# Reading a nanobody interface on quinol monooxygenase YgiN

The surface this nanobody covers on its target, quinol monooxygenase YgiN from Actinomycetota, spans helices, strands and a loop, and mixes nonpolar side chains with charged ones. All structures here are predicted, and every binding outcome is computed from them rather than measured.

Target sequence: MHVMIRSKVGAEHVERSLELLREVYAELDRVRPERLRYASYQLDDKVTFVAFAEMDGPEVLRPLEAFQRYRAALDEFCEDPPELTMLDEVGSYGFR

Starting nanobody: EVQLVESGGGLVQAGGSLRLSCVASGIILSRHTLAWYRQPPGNERDWVATITRRSTHYADSVKGRFTVSRDNAKNTLYLQMNSLEPEDTATYYCWDWYDFIWGQGTLVTVSS

Residues are numbered sequentially along each chain, not by an antibody scheme. Every mutation is in the binder, and each trial is compared with the parent, the best design up to that point.

## Trial 1

Is changing arginine 31 to leucine and threonine 33 to valine neutral for binding?

Prediction: No, it is detrimental. In the parent's CDR1, Arg31 hydrogen-bonds to the backbone of target Glu79, pairs with Asp80 and rests on Pro81, while Thr33 meets target Leu84. The mutant has no reliable pose. Leucine cannot make arginine's polar bonds, which may matter, but either mutation could be responsible.

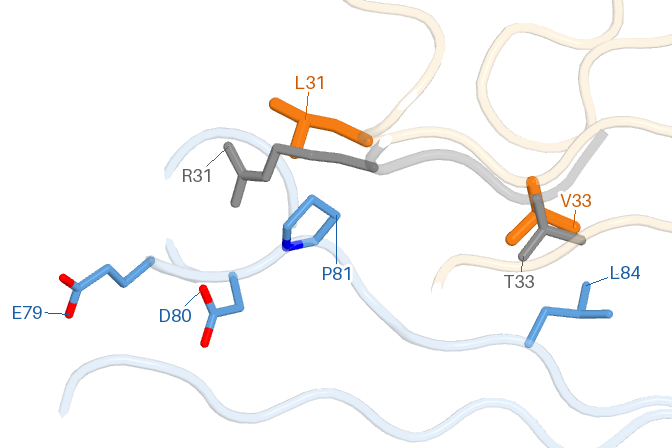
Arginine 31 to leucine and threonine 33 to valine near target Glu79, Asp80, Pro81 and Leu84, with old side chains gray, new ones orange and target residues blue. Throughout, dashed lines are the polar contacts of just the one model drawn; the discussion ignores those that don't recur across predictions.

## Trial 2

Does the binder attach better after changing phenylalanine 100 to glutamate?

Prediction: No, it attaches far less well. Phe100, in CDR3, lies against target Leu61, Arg62, Phe67 and Arg71. The mutant cannot be placed with confidence. Despite the nearby arginines, a carboxylate probably makes a poor substitute for a ring against leucine and phenylalanine.

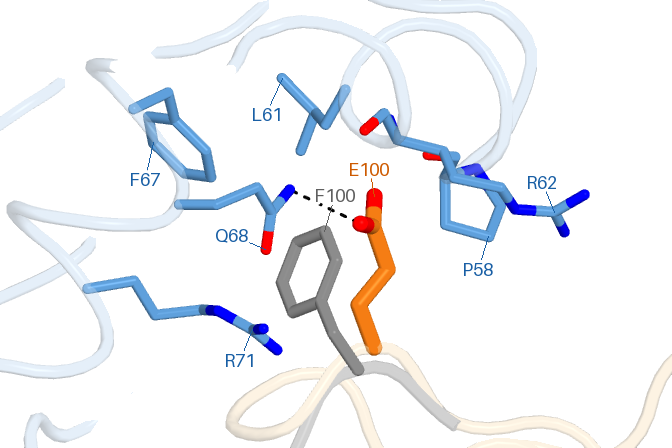
Phenylalanine 100 to glutamate near target Leu61, Arg62, Phe67 and Arg71.

## Trial 3

How does changing tryptophan 97 to phenylalanine affect binding?

Prediction: It erodes binding. Trp97, in CDR3, spans a nonpolar patch formed by target Met1, Met55, Pro58 and Leu84. The mutant's position is uncertain, but a single ring plausibly covers too little of this patch.

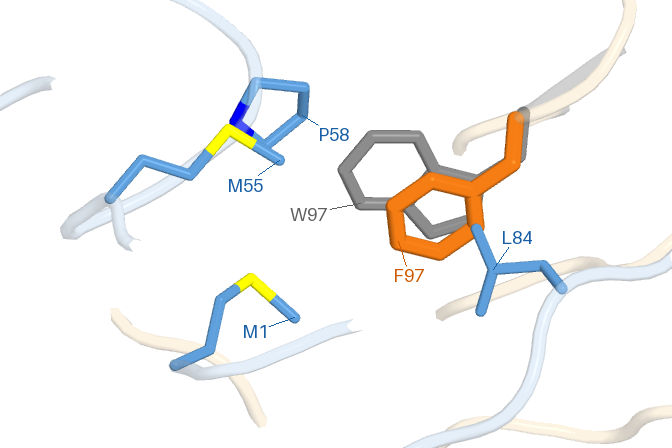
Tryptophan 97 to phenylalanine near target Met1, Met55, Pro58 and Leu84.

## Trial 4

Is changing both arginine 31 and phenylalanine 100 to tyrosine neutral for binding?

Prediction: No, it is detrimental. No dependable pose emerges. Tyr31 lacks the charge that pairs with target Asp80, and Tyr100 adds a hydroxyl to the ring that sits by target Leu61 and Phe67. Either could be costly.

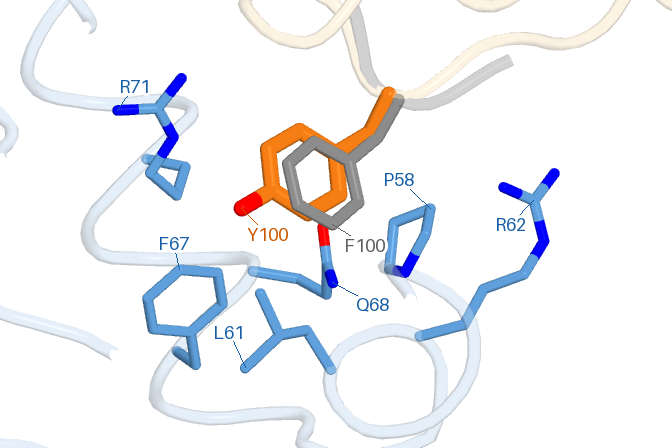
Phenylalanine 100 to tyrosine near target Leu61, Arg62, Phe67 and Arg71.

## Trial 5

Does the binder attach better after changing aspartate 99 to serine and phenylalanine 100 to leucine?

Prediction: No, it attaches less well. Serine removes a negative CDR3 charge close to target Asp75, which should ease repulsion, but leucine gives up the flat ring facing target Phe67. That loss may outweigh the relief, though the pose is too uncertain to tell.

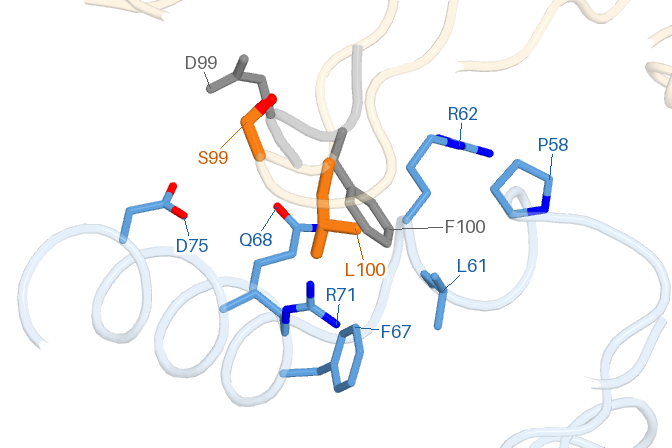
Aspartate 99 to serine and phenylalanine 100 to leucine near target Leu61, Phe67, Arg71 and Asp75.

## Trial 6

How does changing tyrosine 98 to phenylalanine and isoleucine 101 to glutamate affect binding?

Prediction: It erodes binding. In the parent's CDR3, Tyr98 rests on target Pro81 and Pro82 and its backbone bonds to Arg71, while Ile101 only grazes target Arg62. With no trustworthy model of the mutant complex, the contacts do not explain the loss.

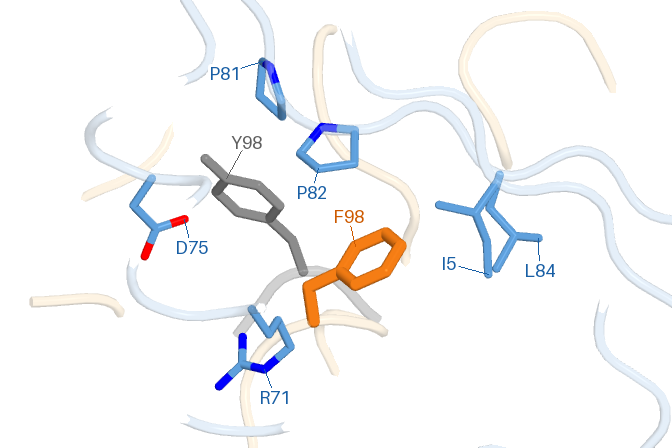
Tyrosine 98 to phenylalanine near target Arg71, Pro81 and Pro82.

## Trial 7

Is changing arginine 53 to leucine and histidine 57 to tyrosine neutral for binding?

Prediction: No, it is beneficial. Both positions are in CDR2. Leu53 gives up a salt bridge to target Glu83 and finds no steady partner, while Tyr57 lies on target Met86 as histidine does. The larger ring may cover methionine better, and the bridge may be dispensable because binder Arg54 also reaches Glu83. Neither mutation can be credited alone, and both pass into the new parent.

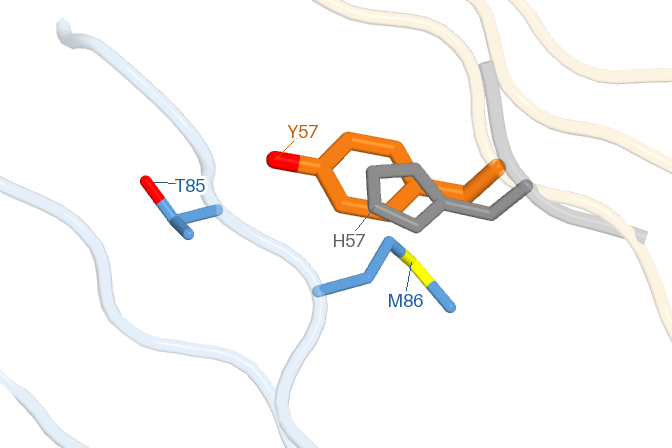
Histidine 57 to tyrosine near target Thr85 and Met86.

## Trial 8

Does the binder attach better after changing tyrosine 98 to phenylalanine and aspartate 99 to lysine?

Prediction: Yes, it attaches better. Asp99 only brushes target Arg71, whereas Lys99 forms a salt bridge with target Asp75. Phe98 loses tyrosine's hydrogen bonds to the target but lies against Arg71 and Pro82, and binder Leu53 now reaches target Pro81. The new charge pairing is a plausible cause, though it is not tested alone. Both mutations are carried forward.

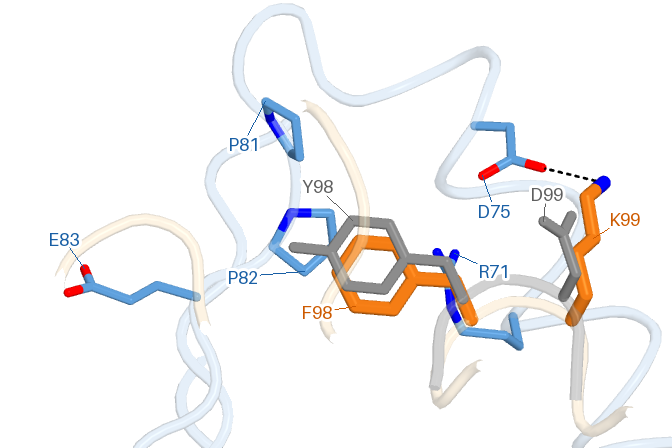
Tyrosine 98 to phenylalanine and aspartate 99 to lysine near target Arg71, Asp75 and Pro82.

## Trial 9

How does changing threonine 52 to methionine and tyrosine 57 to asparagine affect binding?

Prediction: It erodes binding severely. In CDR2, Met52 keeps target Leu84 and adds Thr85, while Asn57 keeps target Met86 but loses Thr85. Binder Leu53 leaves target Pro81, and binder Arg54 loses its bridge to Glu83. A longer side chain at 52, a missing ring at 57, or both may unseat the loop.

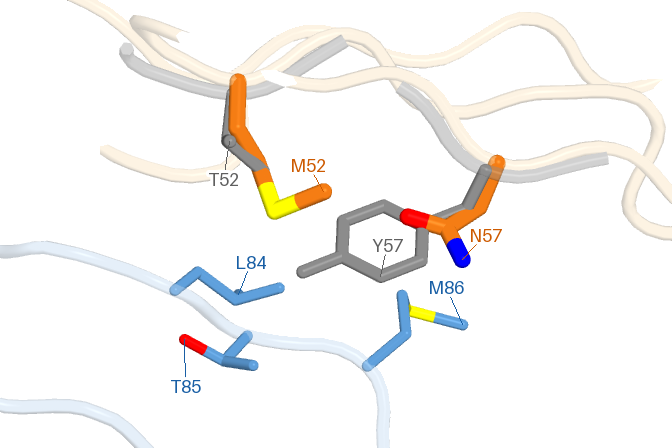
Threonine 52 to methionine and tyrosine 57 to asparagine near target Leu84, Thr85 and Met86.

## Trial 10

Is changing tyrosine 57 to phenylalanine neutral for binding?

Prediction: Yes, about neutral. Either ring lies across target Thr85 and Met86, which suggests that the ring does the work and the hydroxyl adds little. The parent keeps Tyr57.

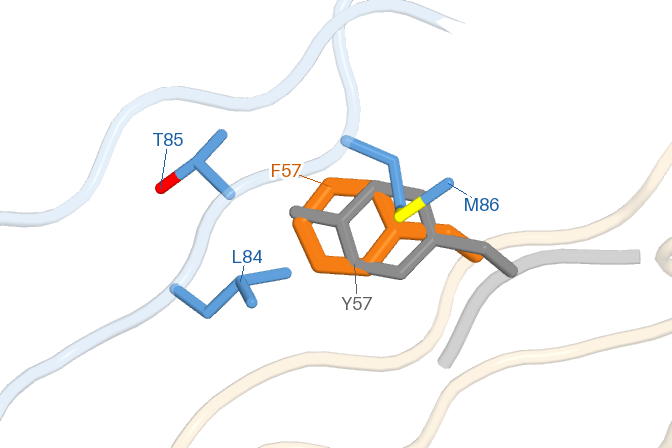
Tyrosine 57 to phenylalanine near target Thr85 and Met86.

## Trial 11

Does the binder attach better after changing both tryptophan 95 and lysine 99 to arginine?

Prediction: No, it attaches far less well. In CDR3, Arg95 trades tryptophan's packing on target Pro58 and Arg62 for a salt bridge with Glu59. Arg99 keeps the bridge to target Asp75 but comes close to the like charge of Arg71, and binder Phe100 loses target Phe67. Lost packing and repulsion may both contribute.

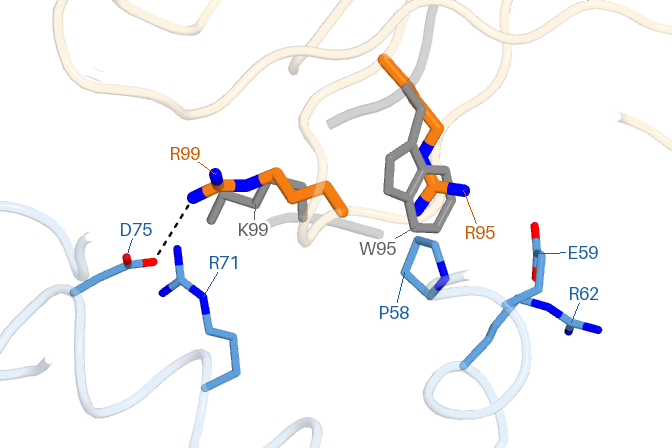
Tryptophan 95 to arginine and lysine 99 to arginine near target Pro58, Glu59, Arg71 and Asp75.

## Trial 12

How does changing threonine 50 to histidine and phenylalanine 98 to tyrosine affect binding?

Prediction: It erodes binding. His50, in CDR2, still touches target Met86, and Tyr98 regains hydrogen bonds to target Arg71 and the Pro82 backbone. However, binder Thr52 and Leu53 lose target Leu84 and Pro81, respectively. The bulkier histidine may displace CDR2, but its effect cannot be separated from tyrosine's.

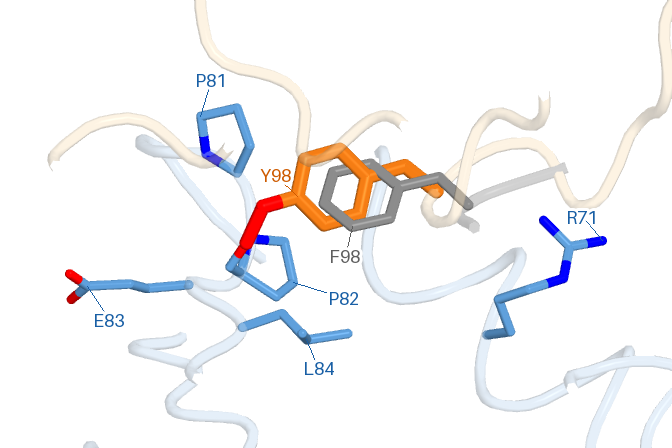
Phenylalanine 98 to tyrosine near target Arg71, Pro81 and Pro82.

## Trial 13

Is changing tryptophan 97 to isoleucine neutral for binding?

Prediction: No, it is highly detrimental. Ile97 keeps target Leu84 but no longer reaches Met1, Met55 or Pro58. Binder Phe98 picks up target Ile5 and Leu84, without making up the loss. Together with trial 3, this suggests that the patch needs tryptophan's breadth as well as its nonpolar character.

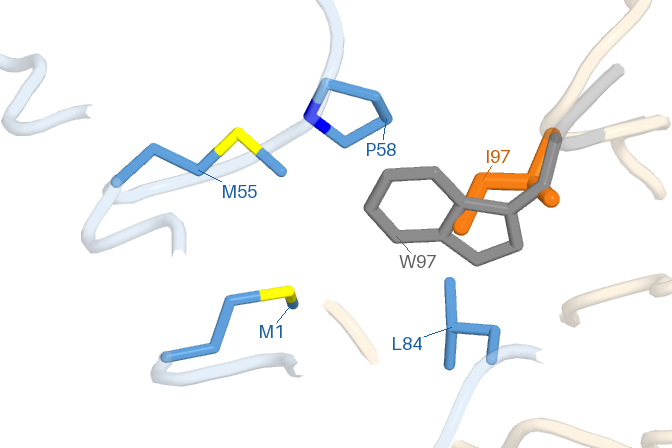
Tryptophan 97 to isoleucine near target Met1, Met55, Pro58 and Leu84.

## Trial 14

Does the binder attach better after changing leucine 53 to valine and phenylalanine 100 to histidine?

Prediction: No, it attaches less well. The shorter Val53 loses target Pro81. His100 keeps target Leu61 and Phe67 and touches Arg71, but gives up Gln68 and Arg62, including a backbone hydrogen bond to the latter. Both mutations reduce nonpolar surface, so either may account for the decline.

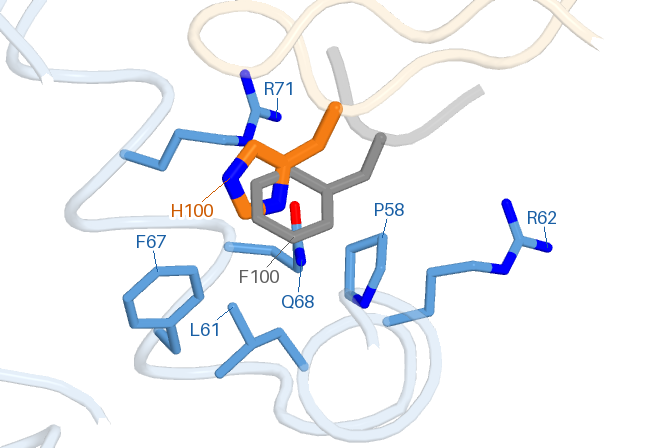
Phenylalanine 100 to histidine near target Leu61, Arg62, Phe67, Gln68 and Arg71.

## Trial 15

How does changing threonine 33 to alanine affect binding?

Prediction: It boosts binding. Ala33 still touches target Leu84, and binder Trp97 extends its reach to target Met86. Removing threonine's branch and hydroxyl may let the nonpolar surfaces settle closer. That would also fit trial 1, where valine keeps the branch, although a second mutation clouds that comparison. Ala33 joins the parent.

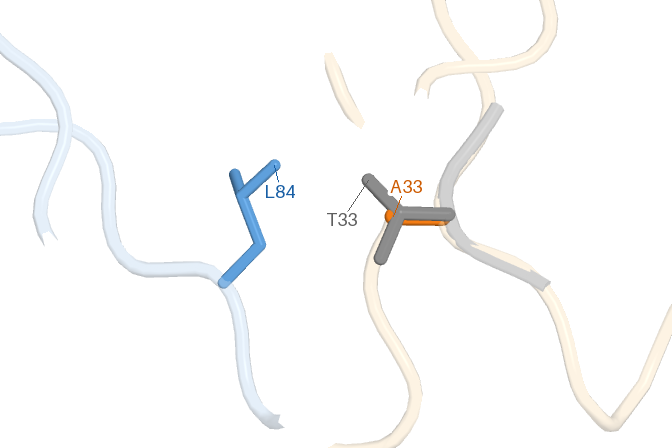
Threonine 33 to alanine near target Leu84.

## Trial 16

Is changing tyrosine 57 to histidine and phenylalanine 100 to aspartate neutral for binding?

Prediction: No, it is highly detrimental. His57 keeps target Met86 but loses Thr85. Asp100 forms salt bridges with target Arg62 and Arg71 while abandoning Leu61, Phe67 and Gln68. As with glutamate in trial 2, an acid seems unable to replace the ring, though histidine may share the blame.

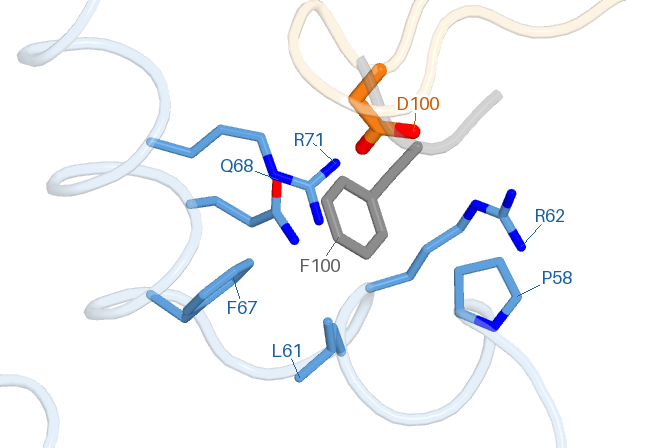
Phenylalanine 100 to aspartate near target Leu61, Arg62, Phe67 and Arg71.

## Trial 17

Does the binder attach better after changing threonine 50 to phenylalanine and tryptophan 95 to isoleucine?

Prediction: No, it attaches far less well. Phe50 keeps target Met86 and adds Met1, but Ile95 scarcely reaches target Pro58, which tryptophan covers. The binder's framework Tyr37 also loses Pro58, and its Trp97 loses Met86. Crowding at 50, a gap at 95, or both could explain the drop.

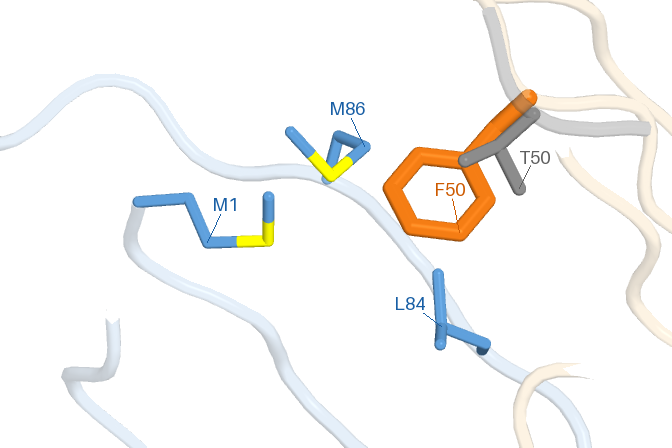
Threonine 50 to phenylalanine near target Met1, Leu84 and Met86.

## What this target wants from a binder

The best design comes from trial 15. It has a confidently modelled interface and is predicted to bind far better than the start. It carries threonine 33 to alanine, arginine 53 to leucine, histidine 57 to tyrosine, tyrosine 98 to phenylalanine and aspartate 99 to lysine.

Final nanobody: EVQLVESGGGLVQAGGSLRLSCVASGIILSRHALAWYRQPPGNERDWVATITLRSTYYADSVKGRFTVSRDNAKNTLYLQMNSLEPEDTATYYCWDWFKFIWGQGTLVTVSS

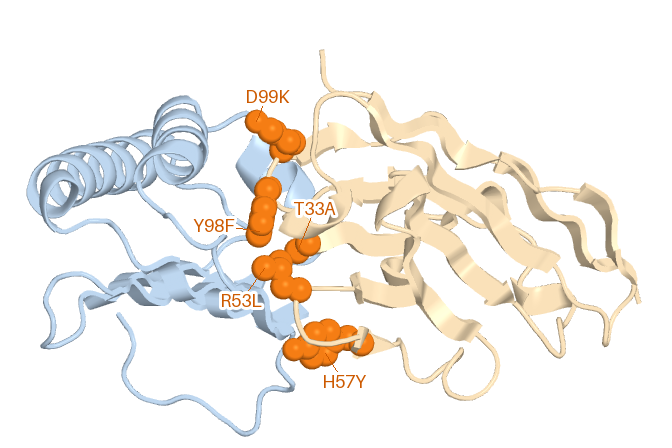
The final complex, with the target pale blue, the binder pale orange and the side chains that differ from the start as orange spheres.

The predictions favor an aromatic CDR3. Binder Trp97 covers target Met1, Met55, Pro58, Leu84 and Met86, while binder Phe100 sits against target Leu61, Arg62, Phe67 and Gln68. Trp95 on target Pro58 and Phe98 on target Arg71 and Pro82 complete the group, though those positions are changed only alongside others.

Along the target's strand, the predictions favor a small alanine at binder position 33 facing Leu84, and tyrosine or phenylalanine at 57 over Thr85 and Met86. Around the edge, the best design sets Lys99 against target Asp75, Arg54 against target Glu83, Arg31 against the target's Glu79 backbone and Leu53 against target Pro81.

The predictions argue against shrinking Trp97 or putting an acid at binder position 100. More tentatively, since the evidence comes from paired mutations, they disfavor any other replacement tried for Phe100, replacing Arg31 or Trp95, and enlarging Thr50 or Thr52. On this surface, they favor salt bridges that add to aromatic packing over those that replace it.